# Fitting a minibinder to the strands of a TonB family protein

A phenylalanine stands out from a beta strand of a TonB family protein from Spirosoma, offering its flat, oily ring to whatever lies alongside. That protein is our target, and its partner is a 76-residue minibinder. Every structure and outcome here is computed, and none comes from a binding measurement.

Target sequence: MVPDNVVYPVFPGGMTALQDYITANKRAVQSAIPSVFVEFVVDTDGKVIDSQCVILASGGAEADQEAVRLVTEMPVWQPGTIAGQPAPIKMVLPVTFIPGGQCAI

Starting binder: HYEYFLEFRNLDKPEEHEKLRNIKYFGLSFEDAKELLKKAKNVKNVEVFEEGDDKVIIFESRGEIYELREIRKKIQ

The two are predicted to dock like this:
Amino acid sequence: MVPDNVVYPVFPGGMTALQDYITANKRAVQSAIPSVFVEFVVDTDGKVIDSQCVILASGGAEADQEAVRLVTEMPVWQPGTIAGQPAPIKMVLPVTFIPGGQCAI
Amino acid sequence: HYEYFLEFRNLDKPEEHEKLRNIKYFGLSFEDAKELLKKAKNVKNVEVFEEGDDKVIIFESRGEIYELREIRKKIQ
């Protein structure tokens, strides 16, 4: 079986708009680890499923909460498909809390 | 002239396609991702290597094995 006729969900306005959304809506947090990798599901209607957000790489409780909030408050995506049929698709988003420039370690 | 993309895959669930392309304008480089994965308390068994032109990190999170791969694409 060939499994890779996947069409991934698209954030409204594309990758540039996704970056703008994060920049405009991310709140400052106190974190020992300045980034979080959050896994989430975009459902068949393009909505992020709140109950299925998973922290793959934790940045600490405050950072984790903010990353989840950012993802769950996203506008509706263009939904993805598998084999031409709308399907829930898992996505991973890195969220960084340190402004560009100085990077820890 | 190249563009760099970061892709995640869950190697234990190949039927689930996890893909987020991260262009440098997000401010997260492969090196930044590597250091963050090494520091994250819920991540273990971090392995870093190169495969062809790609830089690769294999790591375990929540009992599953993930791949983070930097893909270099020529834009011409």

The phenylalanine is the target's F37. In the starting model, the binder's first strand and helix meet it, a long binder loop runs past the target's K90 to P94, and the loop after the helix reaches the target's I55 to S58. Each design mutates the best binder so far, the incumbent, and is compared with it.

## The binder's loops

What does N42L do in the loop after the helix?

Prediction: the ranking is about level, and the incumbent stays. Asparagine hydrogen bonds to the backbone of the target's I55, L56 and S58. Leucine's side chain cannot, and rests against I55 and S58 in a shifted pose. New contacts, including binder I23 with target V92, may offset the loss.

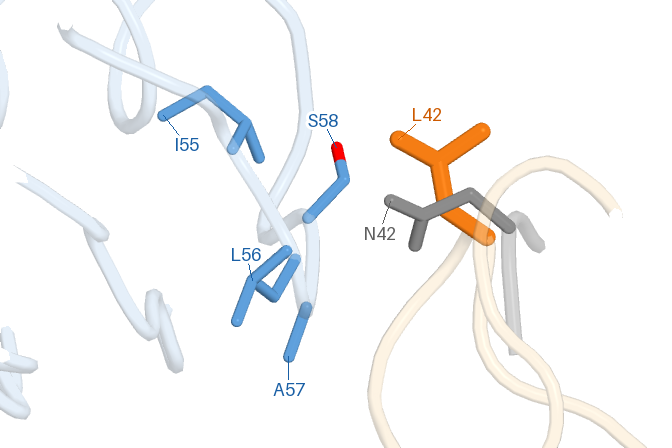
N42L beside target I55, L56, A57 and S58, with the old side chain gray, the new one orange and target residues blue. In every panel, a dashed line is a polar contact in that particular model; the text goes by what most predictions agree on, which may be fewer bonds.

How does R21S fare in the long loop?

Prediction: binding is about as likely as before, so arginine remains. It only grazes the target's M15, while the small serine meets target V92 as the pose shifts. Apparently little is lost or gained.

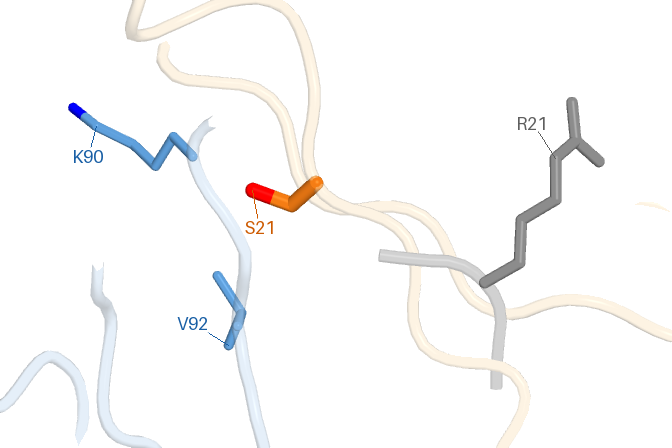
R21S near target K90 and V92, with the old binder laid onto the new pose.

What if Y25F removes a hydroxyl further along that loop?

Prediction: the mutation is computed to be neutral and is not kept. Tyrosine lies against the target's M15, and its backbone hydrogen bonds to target Q19. With phenylalanine the pose moves and the ring meets target P94, seemingly an even trade.

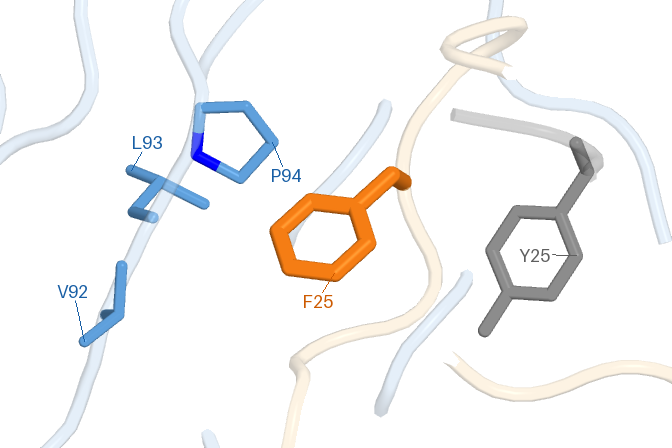
Y25F near target V92, L93 and P94, with the old binder superimposed on the new pose.

## The helix facing the target's F37

What happens with L37Y in the binder's helix?

Prediction: the design ranks far lower and is dropped. Leucine sits against the target's F37, but with tyrosine the model finds no reliable placement. A larger ring with a polar tip may not fit here, though there are no dependable new contacts to confirm it.

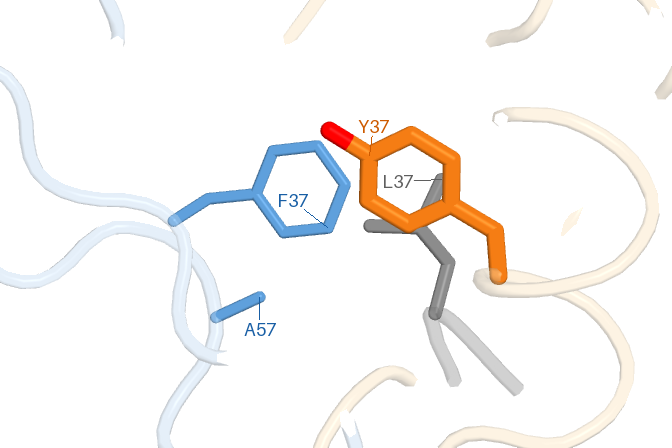
L37Y with target F37 and A57.

## The long loop

What comes of changing neighboring loop positions with E18L/K19Q/L20P?

Prediction: the trio is expected to enhance affinity and becomes the incumbent. Binder E18 holds a negative charge near the target's E39. Leucine removes it, keeps contact with target K90 and V92, and adds M91. Glutamine retains lysine's contact with target Y8 and also reaches M91. Position 20 leaves the target's V92, L93 and P94 for Y8 as the pose shifts. Relief of charge repulsion is plausible, but no mutation is tested separately.

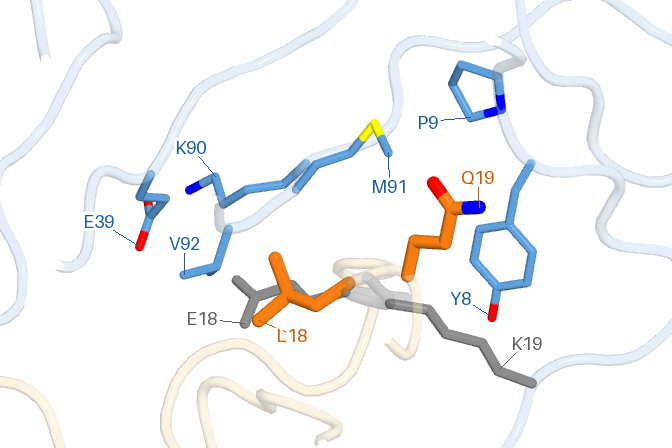
E18L and K19Q among target Y8, P9, E39, K90, M91 and V92.

How does R21Y sit in this revised loop?

Prediction: the design ranks higher and takes over. Arginine only brushes the target's M15, M91 and V92, whereas tyrosine settles against M91 and P94. Binder Q19 also gains hydrogen bonds to the backbone of target P9 and K90. A ring probably suits this nonpolar patch better than a charged chain, and covers surface that the earlier serine cannot.

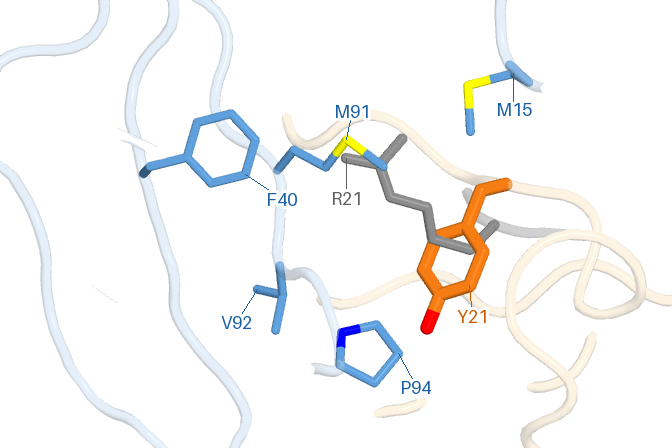
R21Y among target M15, F40, M91, V92 and P94.

What does a different ring, Y25H, do?

Prediction: binding is less likely, by the model, so tyrosine stays. Histidine preserves the contact with target M15 and the backbone bond to target Q19, but leans on Q19 in place of T16. Binder Y21 also loses target M91. Since phenylalanine is tolerated in the starting binder, this position may prefer a larger, less polar ring.

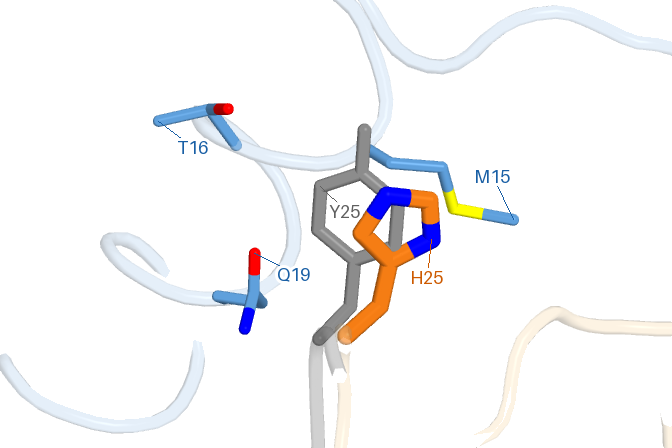
Y25H beside target M15, T16 and Q19.

What if G27D gives a loop glycine a side chain?

Prediction: the mutation is computed to be unfavorable and is set aside. Glycine has no lasting target contact, and aspartate merely skims the target's T96. The contacts do not explain the drop, though lost backbone freedom could contribute.

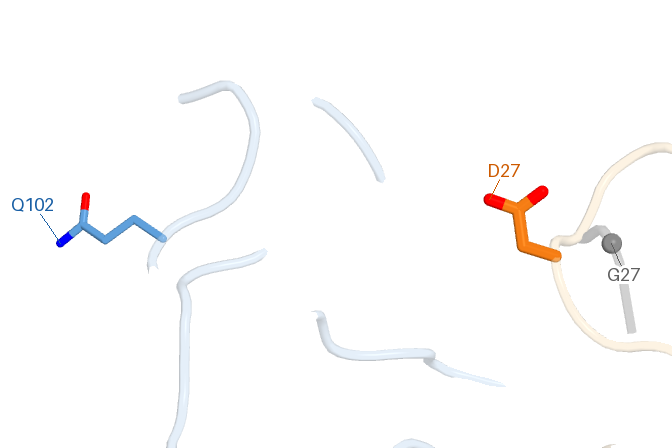
G27D with target Q102.

## The first strand and the loop beyond it

What is the effect of F8L on the binder's first strand?

Prediction: it is expected to reduce affinity sharply, and the incumbent holds. Phenylalanine spans the target's F37 and V92, while leucine reaches only V92. The long loop also loses hydrogen bonds to target K90 and P9. Ring against ring packing may help hold the wider interface in place.

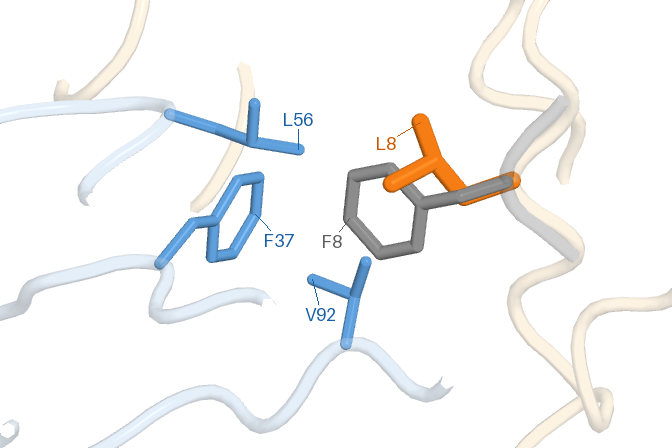
F8L beside target F37, L56 and V92.

And L6F, on the same strand?

Prediction: this design is more likely to bind, by the model, and becomes the incumbent. Neither side chain touches the target consistently. Elsewhere, binder H17, F26 and L36 gain contacts with target I89, I22 and V36, respectively. The effect looks indirect, perhaps working through the binder's own packing.

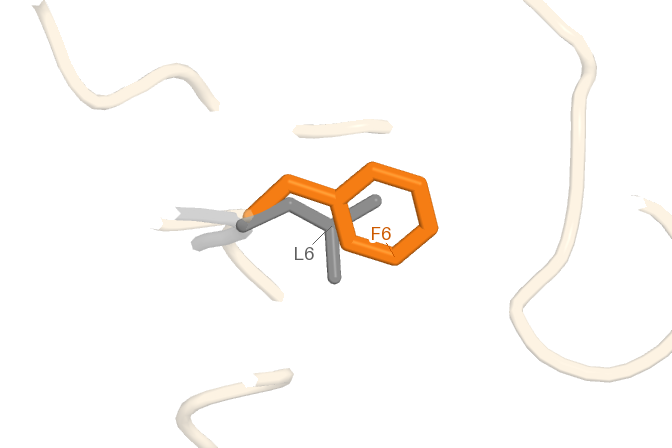
L6F, with no target residue close enough to draw.

Does removing a loop charge with D12N change anything?

Prediction: the ranking hardly moves, and the incumbent stays. Neither aspartate nor asparagine keeps contact with the target, which fits the neutral result.

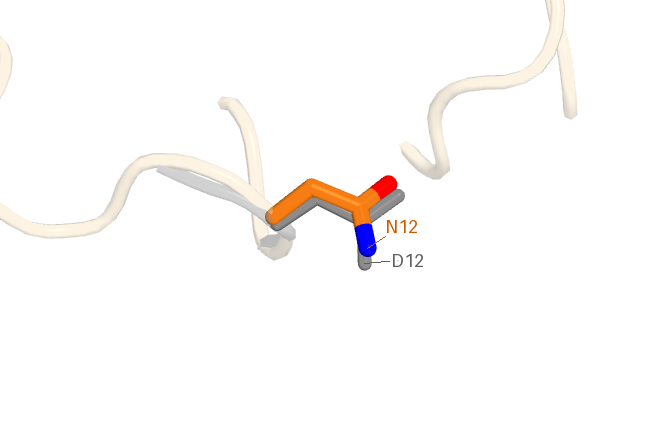
D12N, with no target residue within drawing range.

What about the combination D12N/L18Y/G27D?

Prediction: it ranks higher, and all three mutations carry forward. Leucine 18 now touches only the target's K90. Tyrosine lies against K90, V92 and E39, and hydrogen bonds to E39, a natural partner for a hydroxyl. Binder N12 still lacks steady contact, and D27 just skims target T96. Earlier, D12N alone is neutral and G27D alone unfavorable, which hints at the tyrosine. But L18Y is never tried alone, so the credit stays with the set.

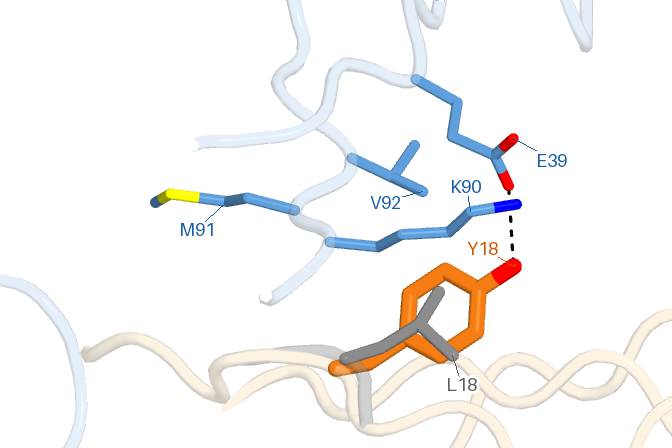
L18Y among target E39, K90, M91 and V92.

How does the loop respond to Q19M/P20L/Y21L?

Prediction: the set is computed to be strongly unfavorable and is discarded. Methionine loses glutamine's hydrogen bond to the target's P9 backbone. Position 20 moves from target Y8 to V92 and P94, and leucine 21 reaches a nonpolar cluster including target M15, F40 and W77. Meanwhile, binder F8 loses target F37, and binder Y18 its bond to target E39. The new packing may come at the expense of more useful interactions, though no single mutation can be blamed.

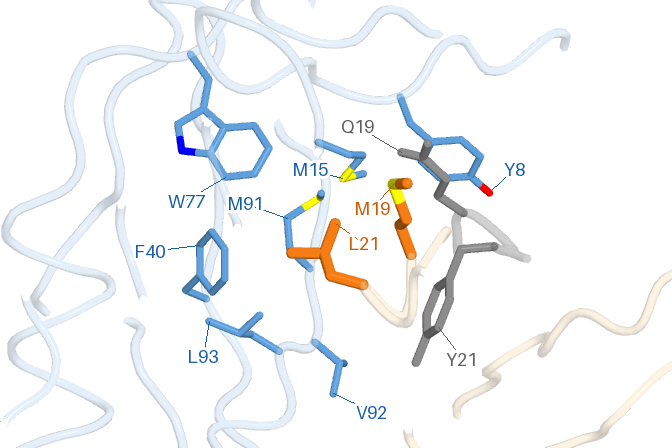
Y21L and Q19M near target Y8, M15, F40, W77 and M91, with the old binder laid onto the new pose.

## Around the rim of the site

Where does Y25M/D27F/V43I, spread over two loops, land?

Prediction: it ranks lower and is not kept. Methionine holds tyrosine's contact with target M15 and the backbone bond to target Q19, but loses T16. Phenylalanine 27 finds no stable partner, and isoleucine 43 meets target A57 just as valine does. The result fits a preference for a ring at position 25 without isolating it.

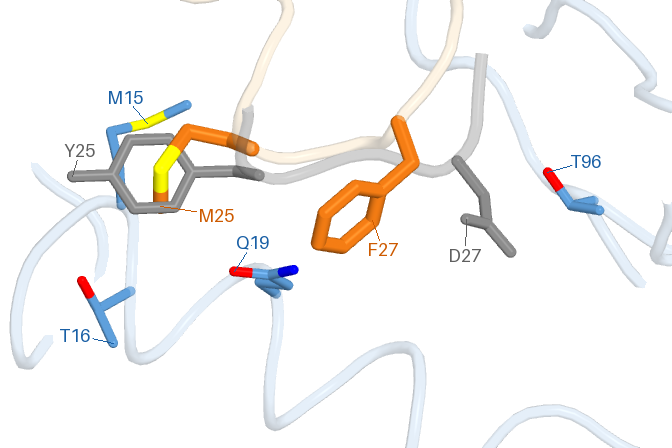
Y25M and D27F with target M15, T16, Q19 and T96.

What does S61L do on the binder's third strand?

Prediction: it is expected to reduce affinity, so serine stays. Serine both touches the target's L56 and hydrogen bonds to its backbone. Leucine keeps only the touch, while binder V43 and R62 lose target A57 and V54. A small polar group seems the better match for this exposed backbone.

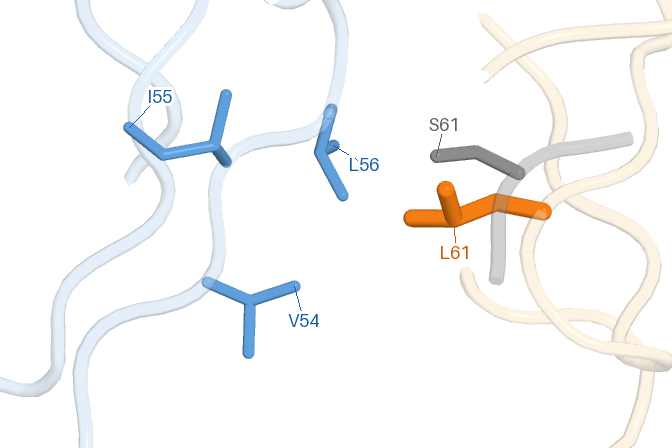
S61L beside target V54, I55 and L56.

What follows from Q19Y/K39L/A40L, in the long loop and around the helix's end?

Prediction: expected affinity is about unchanged, and the incumbent remains. Tyrosine reaches the target's M15 and W77 but gives up the bond to P9. Leucine 39 rests on target I33, which lysine only grazes. Leucine 40 extends alanine's contact with target A57 to I33, S35, F37 and S58. Losses may cancel these gains, since binder Y21 and F26 leave target P94 and binder L28 leaves target F37.

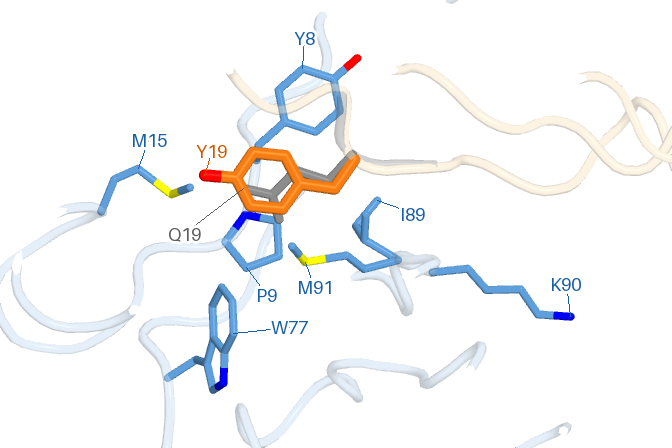
Q19Y among target Y8, P9, M15, W77 and M91.

## The strand facing the target's F37 and V92

How does a flexible side chain, F8M, compare with the ring?

Prediction: binding is less likely, by the model, and phenylalanine stays. Methionine keeps the target's V92 but loses F37. Binder L68 picks up a contact with F37, apparently without making up the difference.

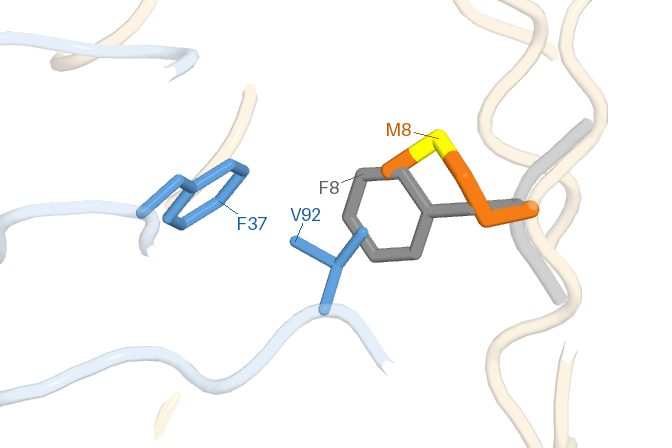
F8M with target F37 and V92.

What does F8L do in the present incumbent?

Prediction: it again ranks far lower and is rejected. Leucine retains target V92 and loses F37, while binder Y21 and Y25 lose their hydrogen bonds to target V92 and Q19. Both nonaromatic replacements give up F37, suggesting that the ring's reach and shape matter beyond simple oiliness.

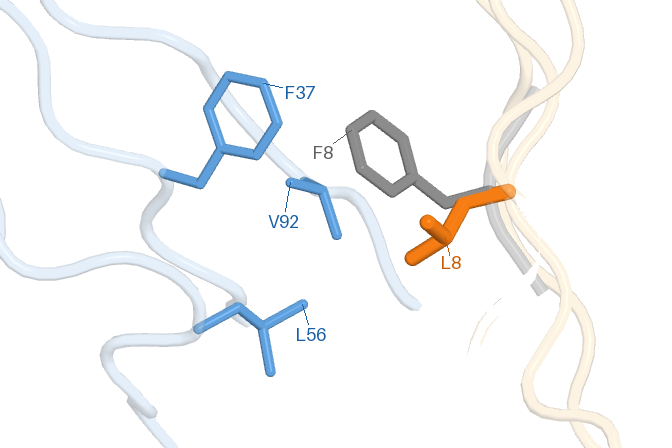
F8L near target F37, L56 and V92.

## The whole interface

The best design overall carries L6F/D12N/E18Y/K19Q/L20P/R21Y/G27D. It ranks far higher than the start, and its interface is predicted with confidence.

Final binder: HYEYFFEFRNLNKPEEHYQPYNIKYFDLSFEDAKELLKKAKNVKNVEVFEEGDDKVIIFESRGEIYELREIRKKIQ

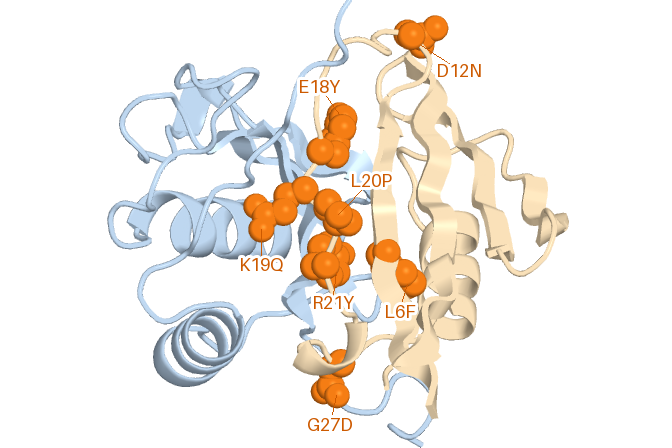
The final complex, with the target pale blue, the binder pale orange and side chains that differ from the start as orange spheres.

The predictions favor a nonpolar center around the target's F37: an aromatic ring at binder position 8 bridging to target V92, with binder leucines 28, 36 and 37 alongside. Phenylalanine at binder position 6 appears to help indirectly.

In the binder's long loop, they favor tyrosine at 21 against target M91 and P94, and a tyrosine or similar ring at 25. Tyrosine 18 bonding to target E39 and glutamine 19 bonding to the target's P9 backbone also belong to the favored arrangement, though both arrive with other mutations. At the rim, a small hydrogen bond donor at binder position 61 suits the backbone of target L56.

The predictions argue against leucine or methionine at binder position 8, tyrosine at 37, histidine at 25 and leucine at 61, and more tentatively against a negative charge facing target E39. Added hydrophobic contact brings no predicted gain in the designs where it displaces existing packing on the target's F37.